# Side-chain changes in a minibinder against a cyclic nucleotide-binding protein

An arginine on one of the target's helices marked this site, offering hydrogen bonds to the binder's backbone beside a broad patch of leucine, isoleucine and valine. The target was a cyclic nucleotide-binding domain-containing protein from Pseudomonadota. All structures and outcomes here came from computation, and none was measured in an experiment.

Target sequence: MTTREQQLGREQQLGREQQLGREQQLGLEQRLGAHPLLAGITEAALAEIAGCARAVEVAAGAFLFHEGEAADRCYLLYHGRIALGASQPGRGHLVLETLGPGEIVGLSWLIPPYRFAYDGQAMELMRAIVLDAACLRAKIAVDSALCCALLRRLVPVLAQRLQGARLQSLDVYGRHR

Starting binder, 66 residues: MAEELYEAAEELASFAELSDEGQKQFYELLEKFKESGKKLKQFIEIMAFLGEQNPEFGKTLMKVLR

Computed backbone of the complex, before any changes:
């Protein structure tokens, strides 16, 4: 091989590696945009969020996070279900709720003290996109449009959960059990 | 953009069941933030205010951040 042929081979390899990097980024953007939480968000916002994202698989029975752990990430769920639970002294682990595809879990990064309130355990093989919380906070700190786009999608989730908690409180007081 | 933050804050504030004085202070807080560009910090300050006005709201909010 001549020196020119060796240089061309290296340039083609570098070009291929750069193209693969772009394809992985675009693949994350496409997957993020397919999540119901992010429906209708701009392509520019998807690109920013993808910079904080990676695809993950979590084996059945494995923990995504533990109660009290630093809330340094959140998960967009695509496949499988997660059990949210807490350990109680003398009673073992109590499952309080399950979340599944199309939902988000781990919003504890949003408000101090940034600690997970529950264990999150995969009930089956899970496919999710994990978002790094420090990365997200840094981006929205300097990008008000992105911050508002995320908050307008996250606040209805919180409102629905608050409404559900309110109704459960009324139901408990209104039943013998 | 500021209007979207106000709408988000108002939606969550409805769960805090603010007194008349608390509601007045809430809107004074929102007015203070009209000119600021740090929307996440503003959101956090608003949530802290709501939790101070209604500690049960604050406890429930922490649970639903799951």
């Amino acid at each position: 091989m001549t020196t020119r042929e060796q240089q061309l081979g290296r340039e083609q390899q570098l070009g291929r590696e750069q193209q693969l990097g772009r394809e992985q980024q675009l693949g994350l953007e496409q997957r993020l945009g397919a999540h119901p939480l992010l429906a209708g968000i701009t392509e520019a916002a998807l690109a920013e969020i993808a910079g904080c994202a990676r695809a993950v698989e979590v084996a059945a029975g494995a923990f995504l996070f533990h109660e009290g752990e630093a809330a340094d990430r959140c998960y967009l769920l695509y496949h499988g279900r997660i059990a949210l639970g807490a350990s109680q002294p003398g009673r073992g682990h109590l499952v309080l709720e399950t979340l599944g595809p199309g939902e988000i879990v781990g919003l504890s990064w949003l408000i101090p003290p940034y600690r997970f309130a529950y264990d999150g355990q995969a009930m089956e093989l899970m496919r999710a996109i994990v978002l790094d919380a420090a990365c997200l906070r840094a981006k929205i700190a300097v990008d008000s449009a992105l911050c508002c786009a995320l908050l307008r999608r996250l606040v209805p989730v919180l409102a629905q959960r608050l409404q559900g908690a309110r109704l459960q409180s009324l139901d408990v007081y209104g039943r013998h059990r | 953009m500021a209007e979207e933050l106000y709408e988000a804050a108002e939606e969550l504030a409805s769960f805090a069941e603010l007194s008349d004085e608390g509601q007045k202070q809430f809107y004074e807080l929102l007015e203070k933030f009209k000119e600021s560009g740090k929307k996440l910090k503003q959101f956090i300050e608003i949530m802290a205010f709501l939790g101070e006005q209604n500690p049960e709201f604050g406890k429930t909010l922490m649970k639903v951040l799951r």

That arginine, target Arg161, met the binder's C-terminal end. Binder helices 1, 3 and 4 covered the nonpolar patch around target Ile111, Val155 and Leu162, while binder Glu4 and Glu17 formed salt bridges with target Arg152 and Arg166. Each step mutated the best design so far and was compared with it.

## Step 1: Glu4 to Gln and Phe57 to Leu

Changing Glu4 to Gln and Phe57 to Leu made the design rank far worse, and both mutations were dropped. Glu4, in helix 1, had paired with target Arg152, and Phe57, in helix 4, had rested on target Leu162. Losing the charge or the aromatic surface could have been responsible, but the variant could not be placed reliably on the target, and neither mutation was tried alone.

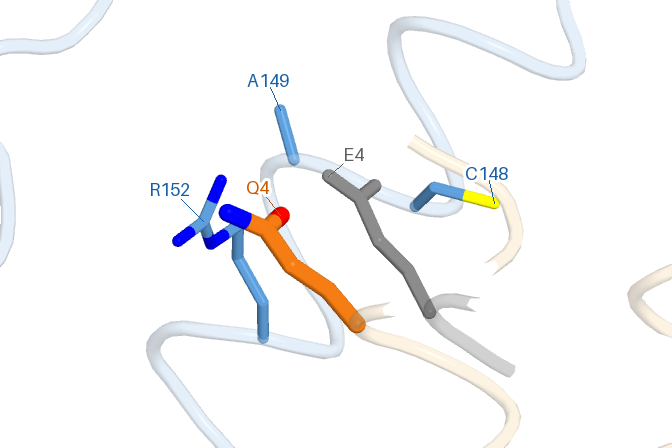
Glu4 to Gln is overlaid on the earlier pose near target Cys148 and Arg152, with the old side chain gray, the new one orange and target residues blue. Here and below, any dashes link polar atoms that lie close in one sampled model; a bond that most other predictions lack is treated as absent in the text.

## Step 2: Ala8 to Arg and Leu65 to Tyr

The calculation strongly disfavored Ala8 to Arg with Leu65 to Tyr, so the starting design stayed. Ala8, in helix 1, had sat against target Val155. Leu65, in the C-terminal tail, had nestled among target Leu107, Leu110, Ile111 and Leu158, with backbone hydrogen bonds to Leu107 and Ser108. Either larger, more polar replacement may have fitted its nonpolar surroundings poorly, though no dependable model of the complex emerged to show this.

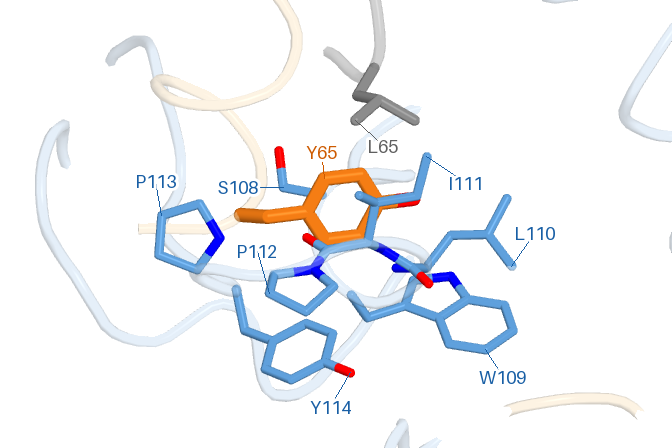
Leu65 to Tyr is overlaid on the earlier pose beside target Ser108, Leu110 and Ile111.

## Step 3: Leu40 to Val

Leu40 to Val, in helix 3, ranked far worse and was discarded. Leucine had leaned on target Ile140, and with valine the binder's position became uncertain. Valine is shorter and less suited to helices, so lost reach or a less stable helix was a plausible cause.

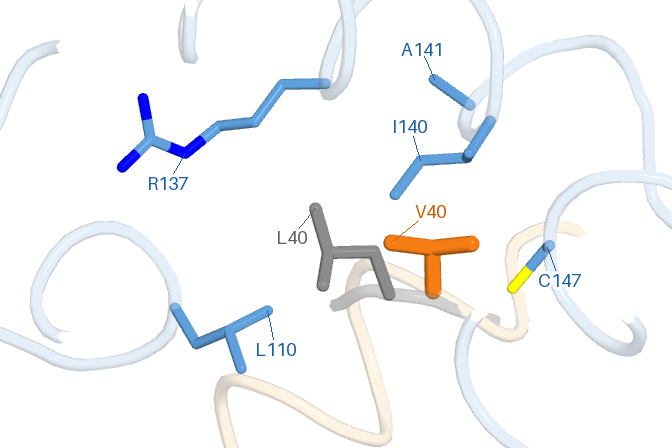
Leu40 to Val is shown with target Arg137, Ile140 and Cys147.

## Step 4: Ile44 to Gln

Ile44 to Gln, also in helix 3, ranked far better and was carried forward. Isoleucine had simply lain against target Pro112. Glutamine kept that contact and added hydrogen bonds to target Tyr114 and the backbone of target Leu110. Its amide probably helped by satisfying polar groups on this loop that a hydrocarbon could not. Elsewhere, binder Glu4 gained contact with target Cys148.

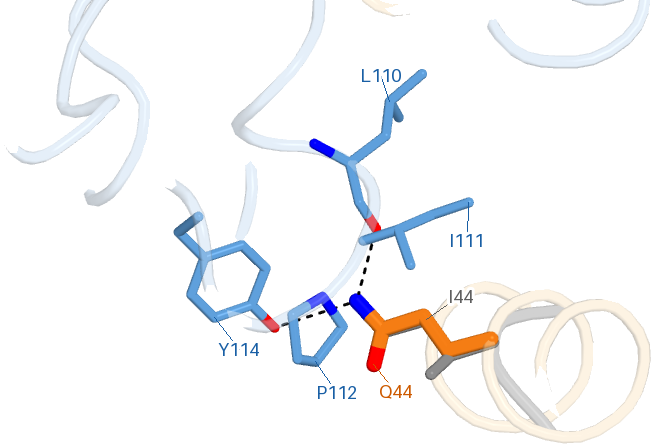
Ile44 to Gln is shown with target Leu110, Pro112 and Tyr114.

## Step 5: Arg66 to Tyr

The calculation favored Arg66 to Tyr, at the binder's C-terminus, and the mutation was kept. Arginine had formed a salt bridge with target Glu97 but also lay near the positive charge of target Arg161. Tyrosine gave up the bridge, retained the surrounding packing and reached target Leu99. Relief of repulsion and wider packing may have contributed in this background. Contacts also shifted elsewhere, however: binder Leu5 settled against target Cys148, Leu151 and Arg152, while binder Leu65 left target Leu110.

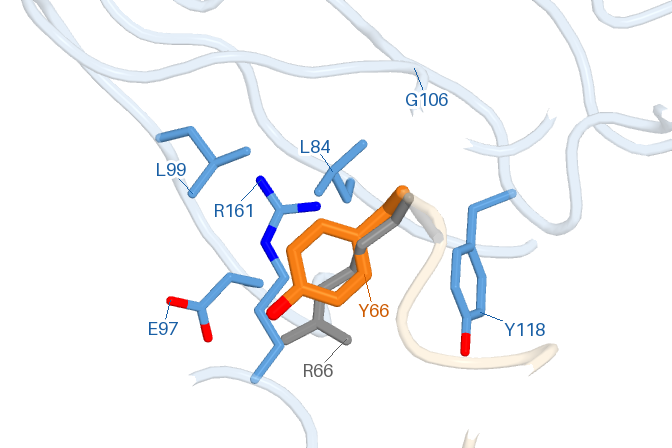
Arg66 to Tyr is shown among target Glu97, Leu99, Tyr118 and Arg161.

## Step 6: Ala9 to Leu and Leu12 to Val

Together, Ala9 to Leu and Leu12 to Val ranked better, and both joined the best design so far. In helix 1, Ala9 had only grazed target Val155, whereas leucine packed against it. Val12 kept target Ala159 and Leu162 but no longer reached Val155 or Leu158. Binder Phe33 also met target Leu151, and binder Tyr66 gained a backbone hydrogen bond with target Gly106. Moving bulk one turn along the helix may have improved the fit, but neither mutation could be credited separately.

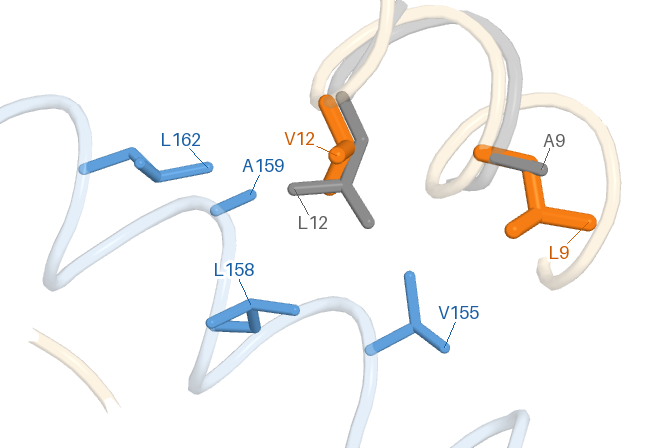
Ala9 to Leu and Leu12 to Val are shown with target Val155, Leu158, Ala159 and Leu162.

## Step 7: Leu40 to Phe and Tyr66 to Lys

Leu40 to Phe with Tyr66 to Lys left the ranking about level, and neither was adopted. Phenylalanine kept target Arg137 and Ile140 and extended to Leu110, Cys147 and Leu151. Lysine paired with target Glu97 but lost Leu99. Binder Phe33 and Lys39 also lost packing, so gains and losses may have cancelled.

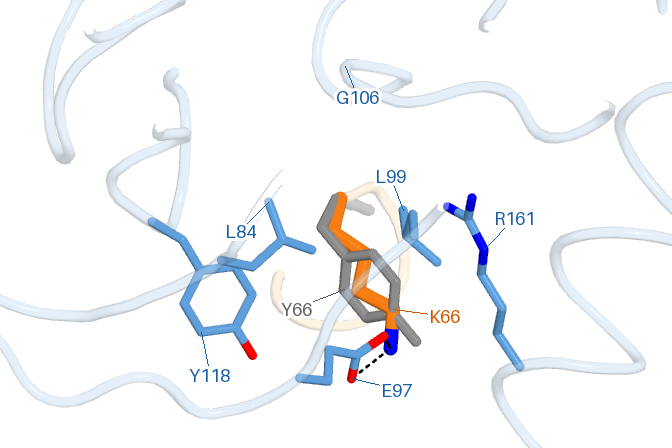
Tyr66 to Lys is shown with target Glu97, Leu99 and Arg161.

## Step 8: Met1 to Ser and Gln23 to Leu

The calculation was indifferent to Met1 to Ser with Gln23 to Leu, and the pair was set aside. Either residue at the N-terminus only brushed target Arg152, and position 23, in helix 2, made no lasting contact with the target. Binder Glu4 lost its salt bridge to target Arg152 at no evident cost.

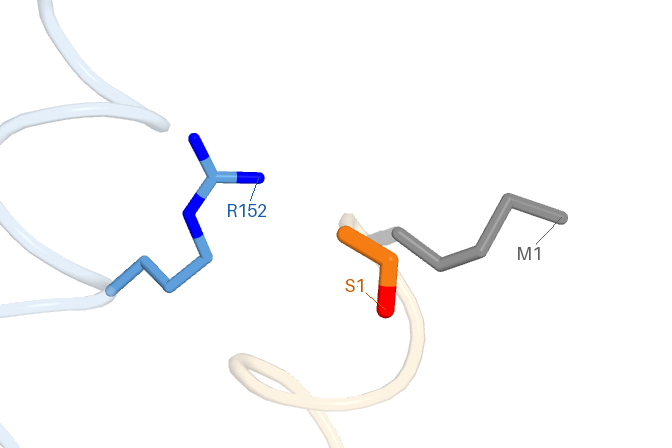
Met1 to Ser is shown near target Arg152.

## Step 9: Leu40 to Ile

With Leu40 to Ile the design ranked about the same, so leucine remained. Isoleucine held target Ile140 and let go of Arg137. It branches near the backbone as valine does, which suggested that length mattered more than branching in step 3, although valine had been tried in an earlier background.

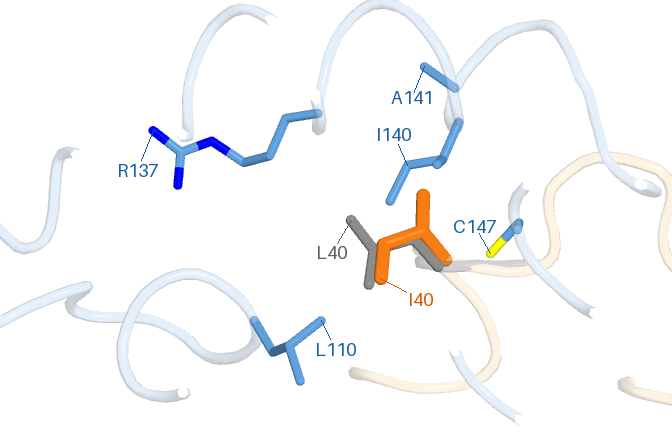
Leu40 to Ile is shown with target Arg137 and Ile140.

## Step 10: Tyr66 to His

Tyr66 to His was neither favored nor disfavored, and was not retained. The smaller ring still lay against target Leu84, Tyr118 and Arg161. It lost the Leu99 contact and the backbone bond to Gly106, perhaps offset by a new hydrogen bond to target Glu97.

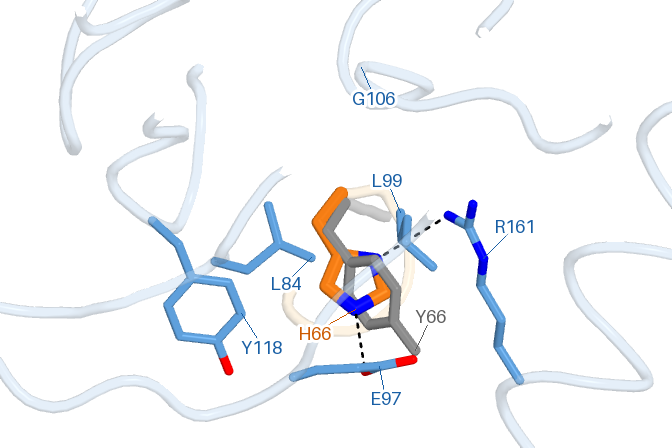
Tyr66 to His is shown among target Leu84, Glu97, Tyr118 and Arg161.

## Step 11: Tyr66 to Ser

Mutating Tyr66 to Ser made little difference to the ranking, and tyrosine stayed. Of tyrosine's packing partners, serine kept only target Leu84, while its backbone still bonded to target Arg161. The lack of a penalty suggested that the ring was dispensable in this background.

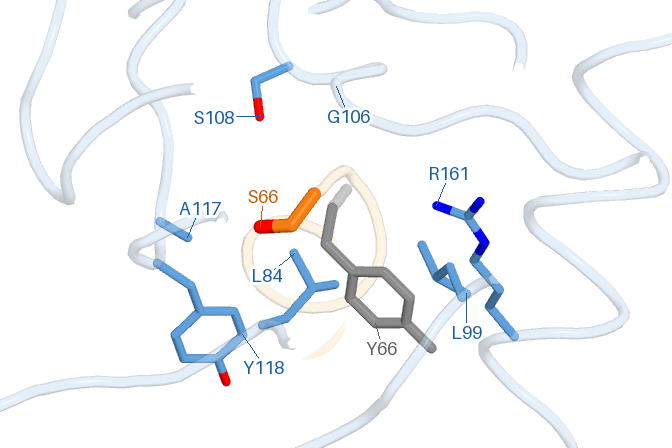
Tyr66 to Ser is shown with target Leu84, Tyr118 and Arg161.

## Step 12: Met1 to Glu and Tyr66 to Arg

Met1 to Glu with Tyr66 to Arg ranked on a par with the best design so far and was not taken up. Glu1, like methionine, hardly reached target Arg152. Arg66 recovered the salt bridge to target Glu97, along with its closeness to the like charge of Arg161. The contacts did not explain why undoing step 5 cost nothing, though helix 1 and the first residue now differed.

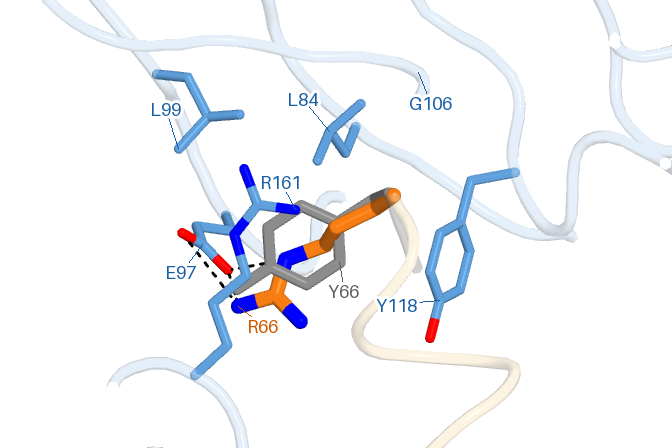
Tyr66 to Arg is shown with target Glu97, Gly106 and Arg161.

## Step 13: Met1 to Ser and Phe15 to His

The ranking held steady for Met1 to Ser with Phe15 to His, and neither went forward. Position 1 remained at the fringe of target Arg152. In helix 1, histidine preserved phenylalanine's contacts with target Leu162 and Gln163 but lost Arg166, so a smaller, more polar ring appeared adequate.

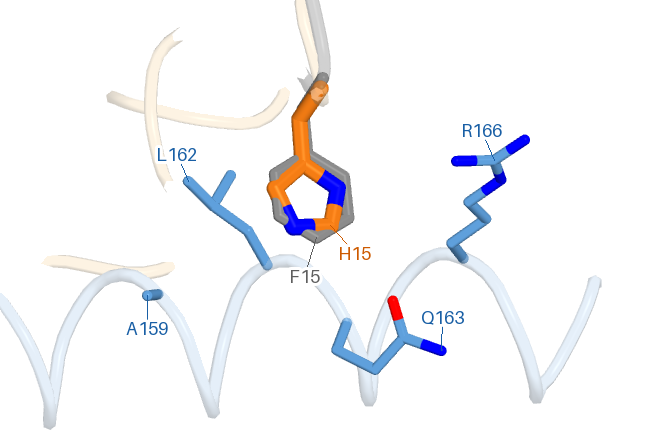
Phe15 to His is shown with target Leu162, Gln163 and Arg166.

## Step 14: Val64 to Ile

Val64 to Ile, in helix 4, ranked much as before and was left out. Isoleucine retained target Arg161 and Leu162, reached Leu158 and made a backbone hydrogen bond to Arg161. These added contacts brought no computed advantage.

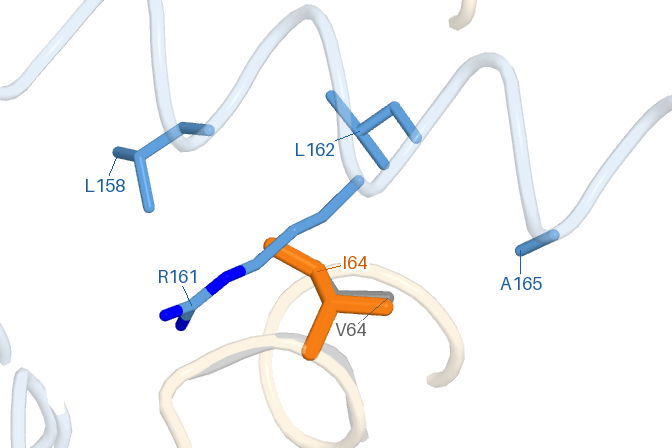
Val64 to Ile is shown with target Leu158, Arg161 and Leu162.

## Step 15: Lys63 to Pro and Val64 to Ile

Combining Lys63 to Pro with Val64 to Ile gave no clear change, and the best design so far stood. Ile64 behaved as it had alone, and binder Leu65 lost its packing against target Leu107. Proline kept the backbone hydrogen bond from position 63 to target Tyr118. It often disrupts helices, but may have been tolerated so near the end of helix 4.

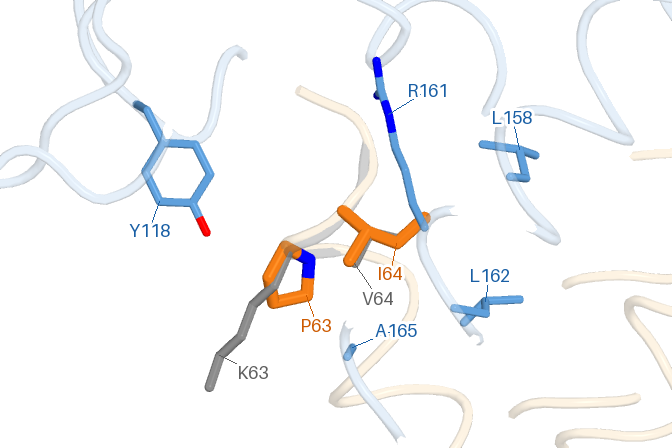
Lys63 to Pro and Val64 to Ile are shown with target Tyr118, Leu158 and Arg161.

## Step 16: Phe43 to Tyr

Phe43 to Tyr, in helix 3, was neutral in the calculation and was not kept. Both rings covered target Ile111, Leu151 and Val155, so the site apparently had room for the hydroxyl. Elsewhere, binder Val12 reached target Leu158, and binder Leu65 lost a hydrogen bond to target Ser108.

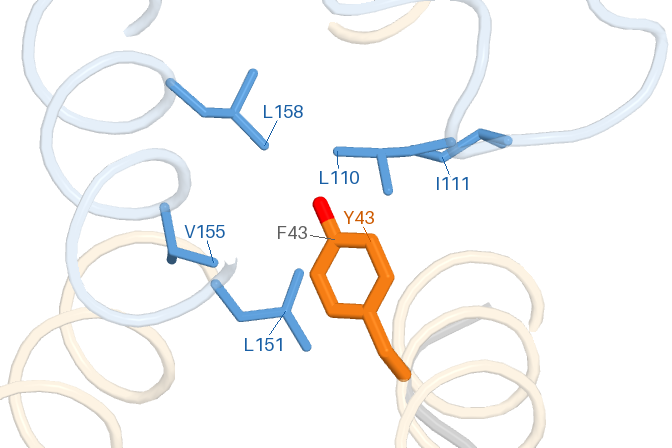
Phe43 to Tyr is shown with target Ile111, Leu151 and Val155.

## The final design

The best design overall came from step 6 and carried Ala9 to Leu, Leu12 to Val, Ile44 to Gln and Arg66 to Tyr. It ranked far better than the start, and its interface was predicted with confidence.

Final sequence: MAEELYEALEEVASFAELSDEGQKQFYELLEKFKESGKKLKQFQEIMAFLGEQNPEFGKTLMKVLY

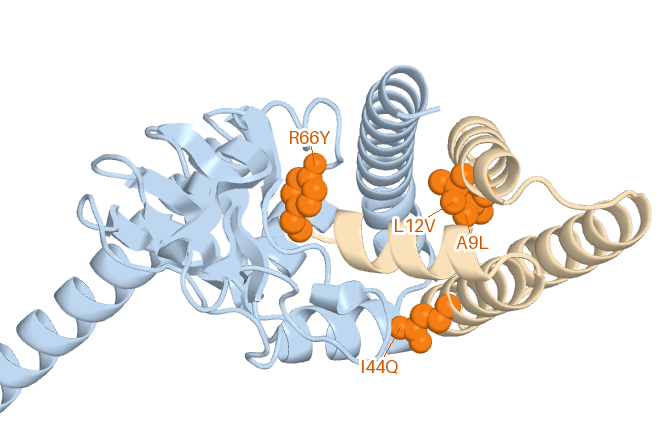
The whole final complex is shown with the target pale blue, the binder pale orange and the side chains that differ from the start as orange spheres.

## What the predictions favored against this target

The predictions favored a nonpolar core with well-placed polar groups around it. Binder Leu5, Leu9, Val12, Phe43, Phe57, Leu61 and Leu65 covered target Ile111, Leu151, Val155, Leu158 and Leu162, with leucine at 9 and valine at 12 preferred as a pair. The clearest single gain came from glutamine at 44, which hydrogen-bonded to the target loop at Leu110 and Tyr114. Binder position 40 appeared to need a nonpolar side chain at least as large as leucine or isoleucine against target Ile140.

The binder's tail was modelled with backbone hydrogen bonds to target Gly106, Leu107, Ser108 and Arg161. Tyrosine at 66 was favored when introduced, but small and charged residues later ranked alike there. The mutations tried at binder positions 1, 15, 23, 43, 63 and 64 were tolerated without benefit.

The calculations argued against valine at 40, against Gln4 combined with Leu57, and against Arg8 combined with Tyr65. Because those pairs were never separated, the cautious reading was to keep glutamate at 4, a small residue at 8, phenylalanine at 57 and leucine at 65.